# Editing a nanobody against a phosphate-binding protein

The surface this nanobody covers combines strands bearing hydrophobic and basic side chains with neighbouring loops rich in polar ones. It belongs to a phosphate ABC transporter substrate-binding protein from Piscirickettsia, and the sequence may represent a single domain.

Target: MKHLKTYALKLAFISFAIAPCSTVWAQSYEVIVNPINQMQPLSKGALQQLFLKQRTIAGYQIKSDGNKHLFNLIPIDNQSSESYQGFYLALMGWGISQVNTYWNNKRFSGSSLIPQGLANTQQVINYVAKHQAAISYIPIEDDSSQIRALQIIQ

Starting nanobody: QVQLVETGGGLVQAGGSLRLSCAASGNISRFPLVGWFRQAPGKQRELVAAINSGGNTQYADSVKGRFTISRDNTKGSVYLQMNSLKPEDTAVYYCAADDGSLEYLKFEYWGRGTQVTVSS

Predicted starting complex, target first:
């Protein structure tokens, strides 16, 4: 049931012997969306812009008549200390002080766009499983059948 | 232009199985989103199942647990395995493909359909 996700990660790590870019990741994270969300893979750059609140990105579900019903993604931070710091370090090379400085500056220029967060991985999984527009991240070892992994492309 | 061709339709008794196939005149693997639709007489065409390039699937509630959509990128085909068929599954089944653009909300390419008839 979860073997497809395991295959993808095993294949990525098996391919690691050739691809040096995976050496920037001290810990593997998985980007997750609601299972109803049929959106295509995101680029790493798009993911950065989304979580920094620089870009609005749409997900979608397919309605019974075949039409795509669009919704704006809502990025949710995983505020467990390890996940929060590890995600931003892995995604854009930022330490926690750089992340804090970014949001402090953004608050002074446009505070209504400050991202929401949840305290830990289990709360993140539960929230994403219940909200069609949610997008977040978890450590790969904490994967769950309640959510869908979104592929991130370089 | 892209042409989609459905095969595998026919007459089957209730409780039986059929497997529909959809192929594209190029390669169906190039489409990020492929779906199966059906239209029964006097009813609107409805989504049965969809699969995206990442393998994520979506099913109509009426077919969950009985139908399985799958994609074989090596053969360039998309399949709909239909098990435990009921007379209410009788319809023309259409394959549709889409390039994933969010500027166009409908599936872009359609096959001509294949008849599935489930007899009691």
């Amino acid at each position: 049931m979860k073997h497809l996700k395991t295959y993808a990660l095993k294949l990525a790590f098996i391919s690691f012997a050739i691809a040096p870019c995976s050496t920037v990741w001290a810990q593997s994270y998985e980007v997750i969306v609601n299972p109803i969300n049929q959106m295509q893979p995101l680029s790493k750059g798009a993911l950065q812009q989304l979580f920094l609140k620089q870009r609005t990105i749409a997900g979608y579900q397919i309605k019974s008549d075949g039409n795509k019903h669009l919704f704006n993604l809502i990025p949710i931070d995983n505020q467990s200390s390890e996940s929060y710091q590890g995600f931003y370090l892995a995604l854009m090379g930022w330490g926690i002080s750089q992340v804090n400085t970014y949001w402090n500056n953004k608050r002074f220029s446009g505070s209504s766009l400050i991202p929401q967060g949840l305290a830990n991985t289990q709360q993140v999984i539960n929230y994403v499983a219940k909200h069609q527009a949610a997008i977040s991240y978890i450590p790969i070892e904490d994967d769950s059948s309640q959510i869908r992994a979104l592929q991130i492309i370089q | 232009q892209v042409q989609l061709v459905e095969t595998g339709g026919g007459l089957v008794q209730a409780g039986g199985s059929l497997r529909l196939s959809c192929a594209a005149s190029g390669n169906i693997s190039r489409f990020p989103l492929v779906g199966w639709f059906r239209q029964a007489p006097g009813k609107q065409r409805e989504l049965v199942a969809a699969i995206n390039s990442g393998g994520n699937t979506q099913y109509a509630d009426s077919v969950k647990g009985r139908f399985t959509i799958s994609r074989d990128n090596t053969k360039g085909s998309v399949y709909l395995q239909m098990n435990s068929l009921k007379p209410e599954d009788t319809a023309v089944y259409y394959c549709a493909a889409d390039d994933g653009s969010l500027e166009y909300l409908k599936f872009e390419y359609w096959g001509r359909g294949t008849q599935v008839t489930v007899s009691s």

All structures and binding changes here come from a computer model, not from experiments. Residues are numbered sequentially along each chain, without an antibody numbering scheme. Each candidate is compared with the baseline, the best design so far.

## Y104D

Q: In CDR3, the binder's Tyr104 hydrogen-bonds through its backbone to target Lys68. What does aspartate do here?

A: Predicted binding is essentially unchanged, so the baseline stays. The backbone bond survives, suggesting that the ring matters little.

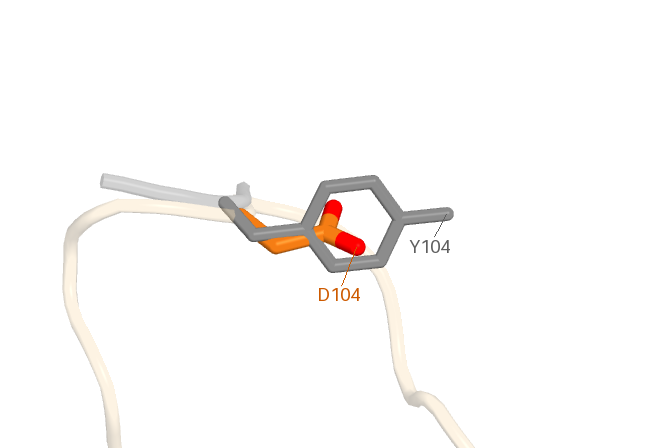
Y104D has no target residue close enough to draw; close-ups show old side chains in gray, new ones in orange and target residues in blue. The close-ups each come from a single predicted structure, whose polar contacts are dashed; the discussion ignores those that don't recur across predictions.

## D98Q

Q: CDR3's Asp98 forms a salt bridge with target Lys68. How does neutral glutamine fare?

A: It comes out far behind in the prediction, with no reliable pose. The charge pair, and perhaps aspartate's short reach, seems important.

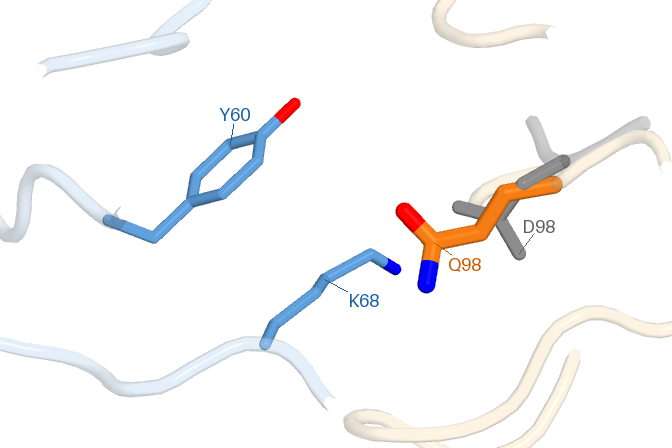
D98Q, laid onto the baseline pose, with target Tyr60 and Lys68.

## L105F

Q: CDR3's Leu105 pairs its backbone with target Lys68 and rests against target Leu70. What about phenylalanine?

A: The edit is expected to hurt. Both contacts persist, while binder Gln58 shifts its packing from target Ile62 to Gln38. The bulkier ring may nudge the whole binder.

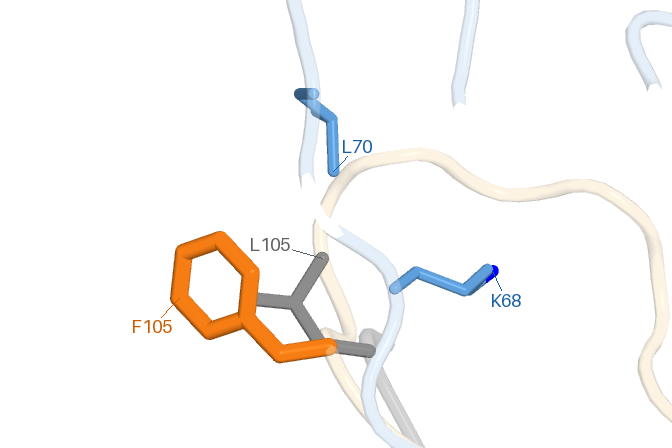
L105F with target Lys68 and Leu70.

## N56S

Q: Asn56, in CDR2, hydrogen-bonds to target Gln38 and lies against target Arg148. What happens with serine?

A: The swap is predicted to be neutral and is not kept. Serine hydrogen-bonds to both residues, so a small polar group appears sufficient.

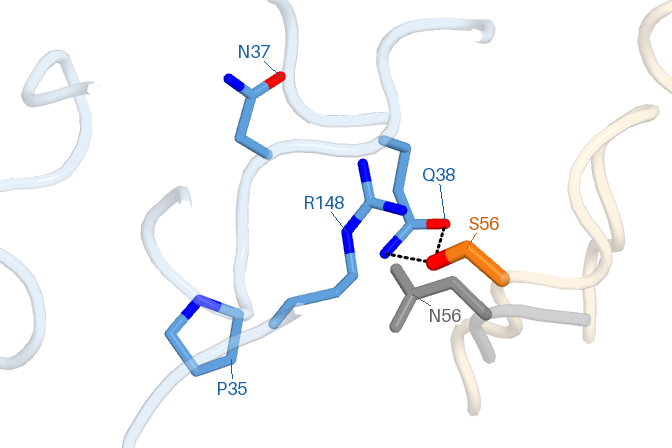
N56S with target Pro35, Asn37, Gln38 and Arg148.

## K106Q

Q: CDR3's Lys106 leans on target Asn67. What if it becomes glutamine?

A: Predicted binding is sharply reduced, and the model cannot place the binder confidently. That modest contact does not explain so large a loss.

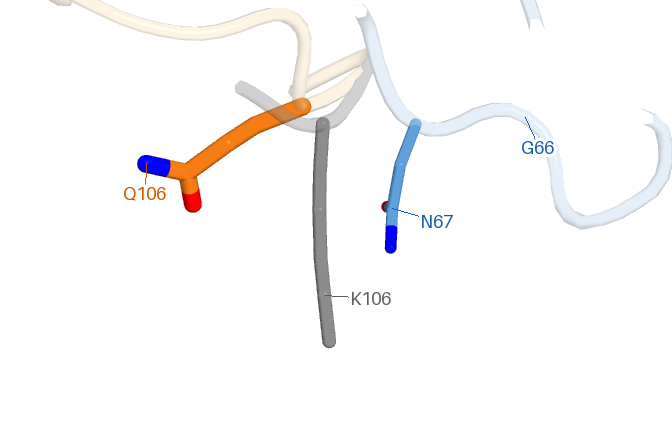
K106Q, overlaid on the baseline pose, with target Gly66 and Asn67.

## L102K

Q: CDR3's Leu102 nestles against target Tyr60 and Leu70. How does lysine compare?

A: This is predicted to be strongly deleterious, leaving no dependable pose. A positive charge probably suits neither the hydrophobic patch nor nearby target Lys68.

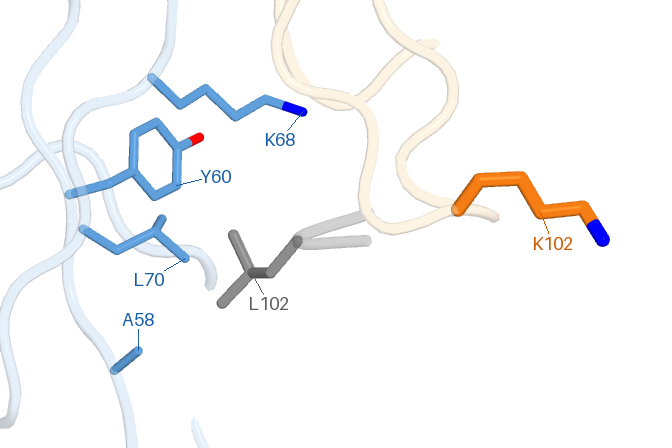
L102K, placed on the baseline pose, with target Ala58, Tyr60, Lys68 and Leu70.

## A50V/G100D

Q: CDR2's Ala50 only grazes target Ile62, as CDR3's Gly100 does target Lys68. What do valine and aspartate bring?

A: The pair comes out ahead in the prediction and becomes the baseline. Val50 packs against target Ile62. Asp100 forms a salt bridge with target Lys68, hydrogen-bonds to Tyr60 and touches Gln40. Binder Pro32, Asn52 and Ser53 also gain contacts with target Gln40, though some contacts elsewhere are lost. Either edit could be responsible.

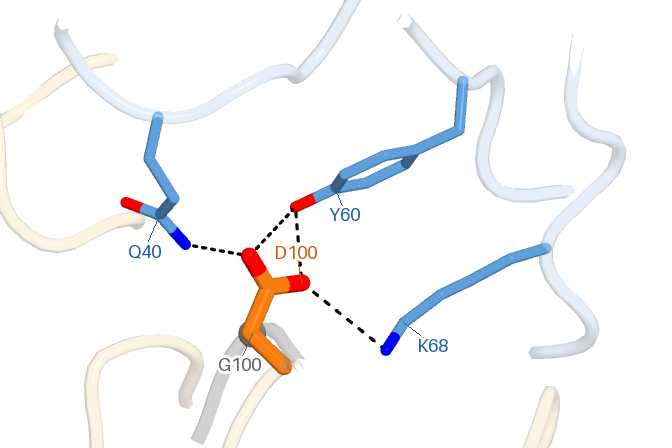
G100D with target Gln40, Tyr60 and Lys68.

## N56D

Q: Binder Asn56 still meets target Gln38 and Arg148. What does a negative charge do here?

A: Predicted binding is reduced. Aspartate gains a salt bridge to Arg148 but loses the hydrogen bond to Gln38. Asparagine and serine can both donate hydrogen bonds, which may matter more here than charge.

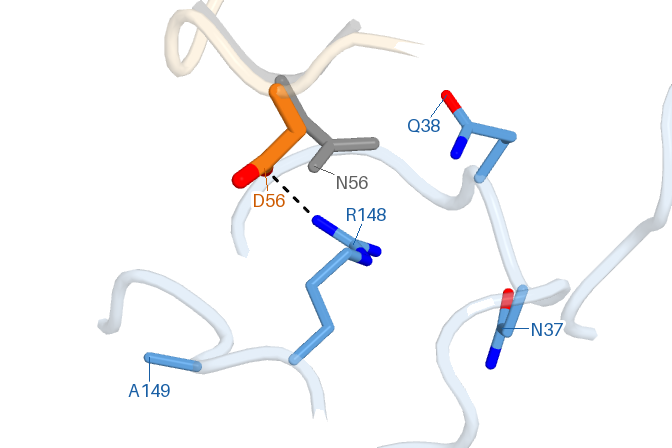
N56D with target Asn37, Gln38, Arg148 and Ala149.

## V50L/S53L

Q: In CDR2, Val50 contacts target Ile62 and Ser53 hydrogen-bonds to target Gln40. What if both become leucine?

A: The candidate falls far behind in the prediction, without a credible pose. Crowding at position 50 or loss of the serine hydroxyl could be to blame.

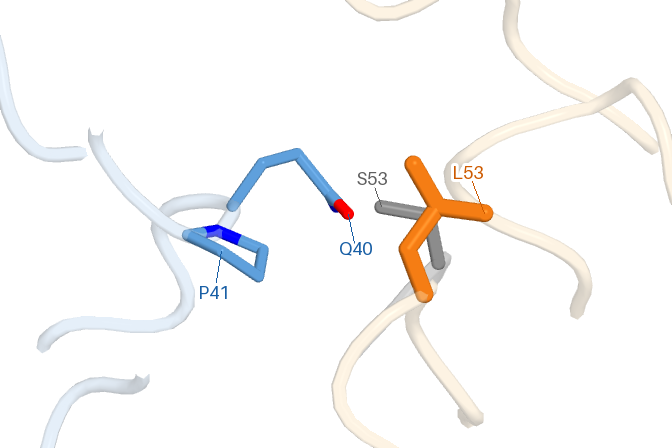
S53L with target Gln40 and Pro41.

## Q58R

Q: CDR2's Gln58 touches target Gln38 and hydrogen-bonds to the backbone of target Ile62. How does arginine do?

A: Predicted binding stays about level, and the baseline stands. Arginine keeps the packing, apparently enough to tolerate losing the Ile62 bond and binder Asn56's bond to Gln38.

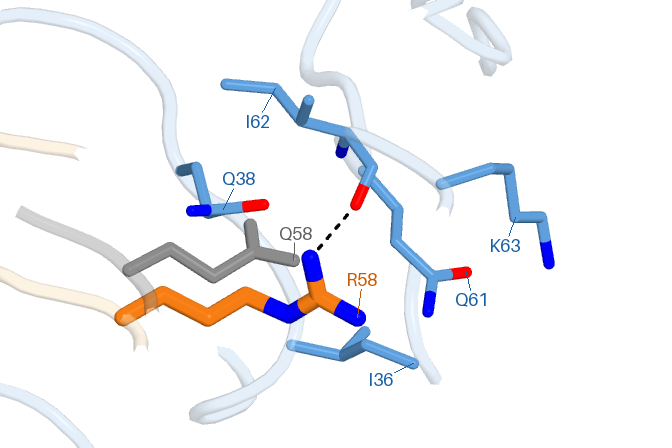
Q58R with target Ile36, Gln38, Gln61, Ile62 and Lys63.

## L102F

Q: Binder Leu102 spans target Tyr60 and Leu70. What happens with an aromatic ring?

A: It is expected to hurt badly. Phenylalanine retains Leu70 but loses Tyr60. Taken with the lysine result, this suggests the patch needs leucine's shape as well as its hydrophobicity.

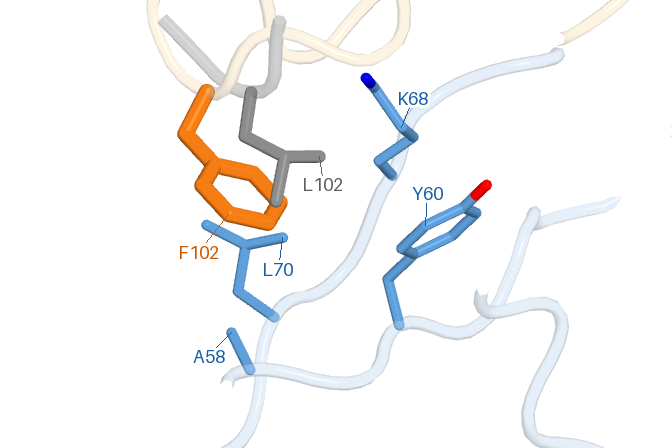
L102F with target Ala58, Tyr60, Lys68 and Leu70.

## G54D

Q: CDR2's Gly54 just brushes target Gln40, Pro41 and Gln151. What does adding aspartate do?

A: The edit is predicted to be beneficial and joins the baseline. Asp54 forms a salt bridge with target Arg148 and packs against Pro41 and Gln151, while binder Val50, Asn56 and Gln58 gain contacts with target Gln38. Unlike N56D, it reaches the arginine without giving up a hydrogen-bonding side chain, which likely explains the difference.

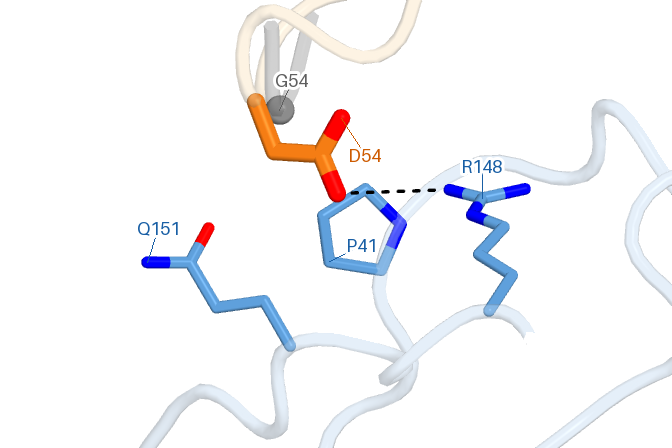
G54D with target Pro41, Arg148 and Gln151.

## Q58N

Q: Binder Gln58 now hydrogen-bonds to target Gln38 and the backbones of target Pro35 and Ile36. What about the shorter asparagine?

A: It comes out behind in the prediction. Those bonds vanish, leaving only packing, and binder Val50 and Asn56 lose contacts with Gln38. Since arginine was tolerated, length may be what counts.

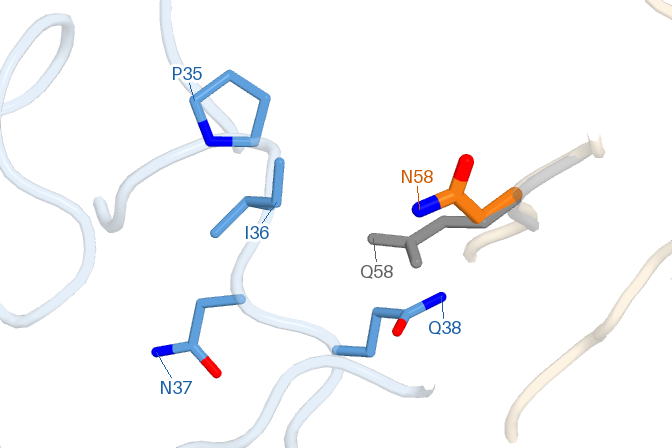
Q58N with target Pro35, Ile36, Asn37 and Gln38.

## D100H/Y104Q

Q: Binder Asp100 engages target Gln40, Tyr60 and Lys68, while binder Tyr104 now scarcely meets Lys68. How do histidine and glutamine fare?

A: Together they are predicted to be neutral and are not kept. His100 gives up the salt bridge, keeps the Tyr60 bond and reaches the backbone of target Gln38. Gln104 bonds to Lys68 through its backbone. The salt bridge may be dispensable, though the paired edit could mask its loss.

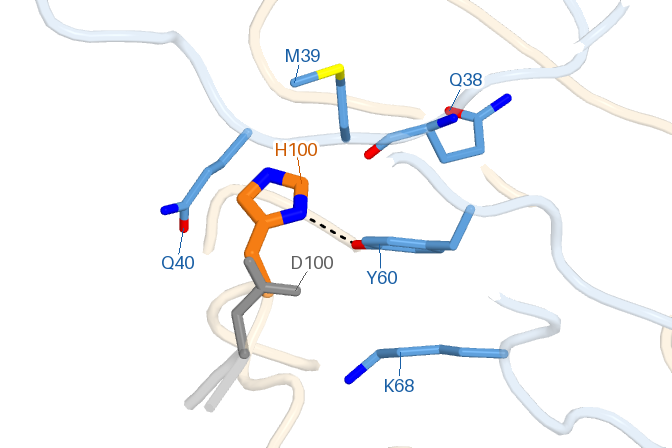
D100H with target Gln38, Met39, Gln40, Tyr60 and Lys68.

## D100G

Q: Binder Asp100 retains its salt bridge to target Lys68 and contacts with Gln40 and Tyr60. What if it reverts to glycine?

A: Predicted binding is improved, making this the baseline. Gly100 hydrogen-bonds to target Tyr60 through its backbone, and binder Asn52 gains bonds to target Gln38 and Gln40, although a few other contacts go. Glycine may let the loop settle better. Asp100 thus looks unnecessary here, and the earlier gain may have owed more to Val50.

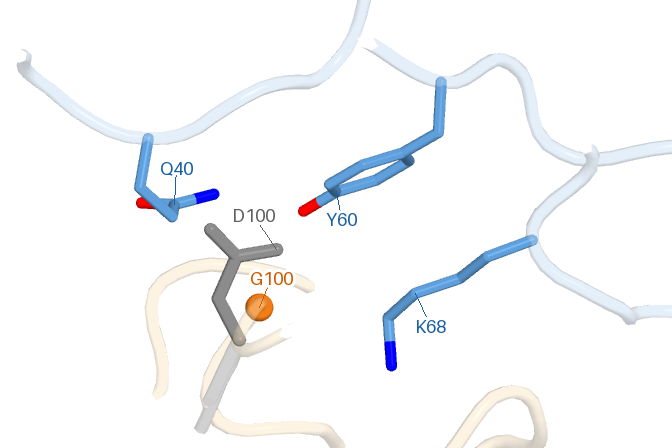
D100G, with the old binder laid onto the new pose, beside target Gln40, Tyr60 and Lys68.

## D98Y/F107I

Q: In CDR3, Asp98 pairs with target Lys68 and Phe107 presses on target Ile62. What do tyrosine and isoleucine do?

A: The combination is predicted to be highly deleterious, and no convincing pose emerges. Losing Asp98 could suffice, as D98Q suggests, so the effect of F107I remains unknown.

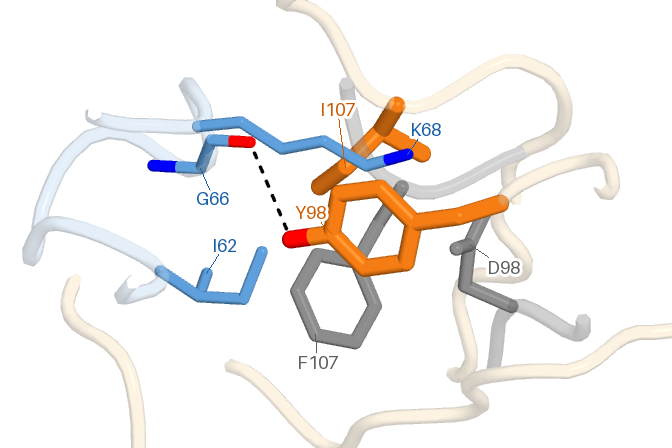
D98Y/F107I with target Ile62, Gly66 and Lys68.

## D98E/S101Q

Q: Binder Asp98 and Ser101 both hold target Lys68, by salt bridge and backbone hydrogen bond respectively. What about glutamate and glutamine?

A: Predicted binding drops steeply, with no trustworthy pose. Glutamate preserves the charge, so its extra length may be the problem, but S101Q could also be responsible.

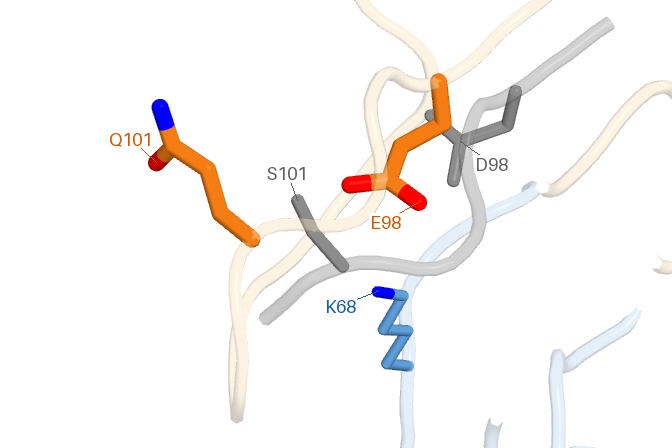
D98E/S101Q with target Lys68.

## N52S

Q: CDR2's Asn52 hydrogen-bonds to target Gln40 and to both the backbone and side chain of target Gln38. How does serine compare?

A: The edit is expected to hurt severely. Serine hardly reaches target Gln38 or Arg148, and binder Gly100 loses its bond to target Tyr60. A short hydroxyl probably cannot replace an amide that both donates and accepts bonds across this gap.

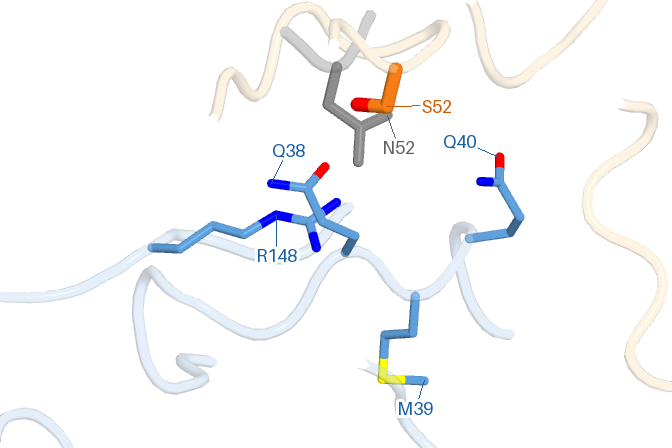
N52S with target Gln38, Met39, Gln40 and Arg148.

## The resulting design

The best design is the D100G candidate, which differs from the start only by A50V/G54D. It comes out far ahead of the starting nanobody in the prediction, with a confidently modelled interface.

Final nanobody: QVQLVETGGGLVQAGGSLRLSCAASGNISRFPLVGWFRQAPGKQRELVAVINSDGNTQYADSVKGRFTISRDNTKGSVYLQMNSLKPEDTAVYYCAADDGSLEYLKFEYWGRGTQVTVSS

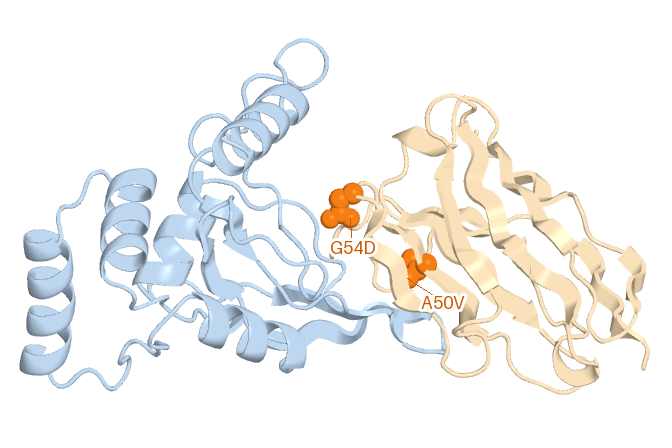
The final complex, with the target pale blue, the binder pale orange and side chains that differ from the start as orange spheres.

## What this target wants

Along the target's strands, the predictions favor a short acid at binder position 98 facing target Lys68, supported by backbone bonds from binder positions 101, 104 and 105. They prefer leucine at 102 and 105 against target Leu70, lysine at 106 and glycine at 100, while the side chain at 104 seems flexible in identity. Around target Ile62, the best design uses Val50, Phe107 and framework Leu47, though their individual contributions were not isolated.

At the target's loops, the predictions favor binder Asn52 linking target Gln38 and Gln40, and binder Asp54 pairing with target Arg148. Binder position 56 suits a small neutral polar residue, and 58 a long polar one.

They argue against replacing binder Asp98 or Lys106, putting phenylalanine at 102 or 105 or lysine at 102, shortening 52 or 58, and pairing leucines at 50 and 53. An added salt bridge is no guarantee either: aspartate is favored at 54, but not at 56 or, in the final setting, at 100.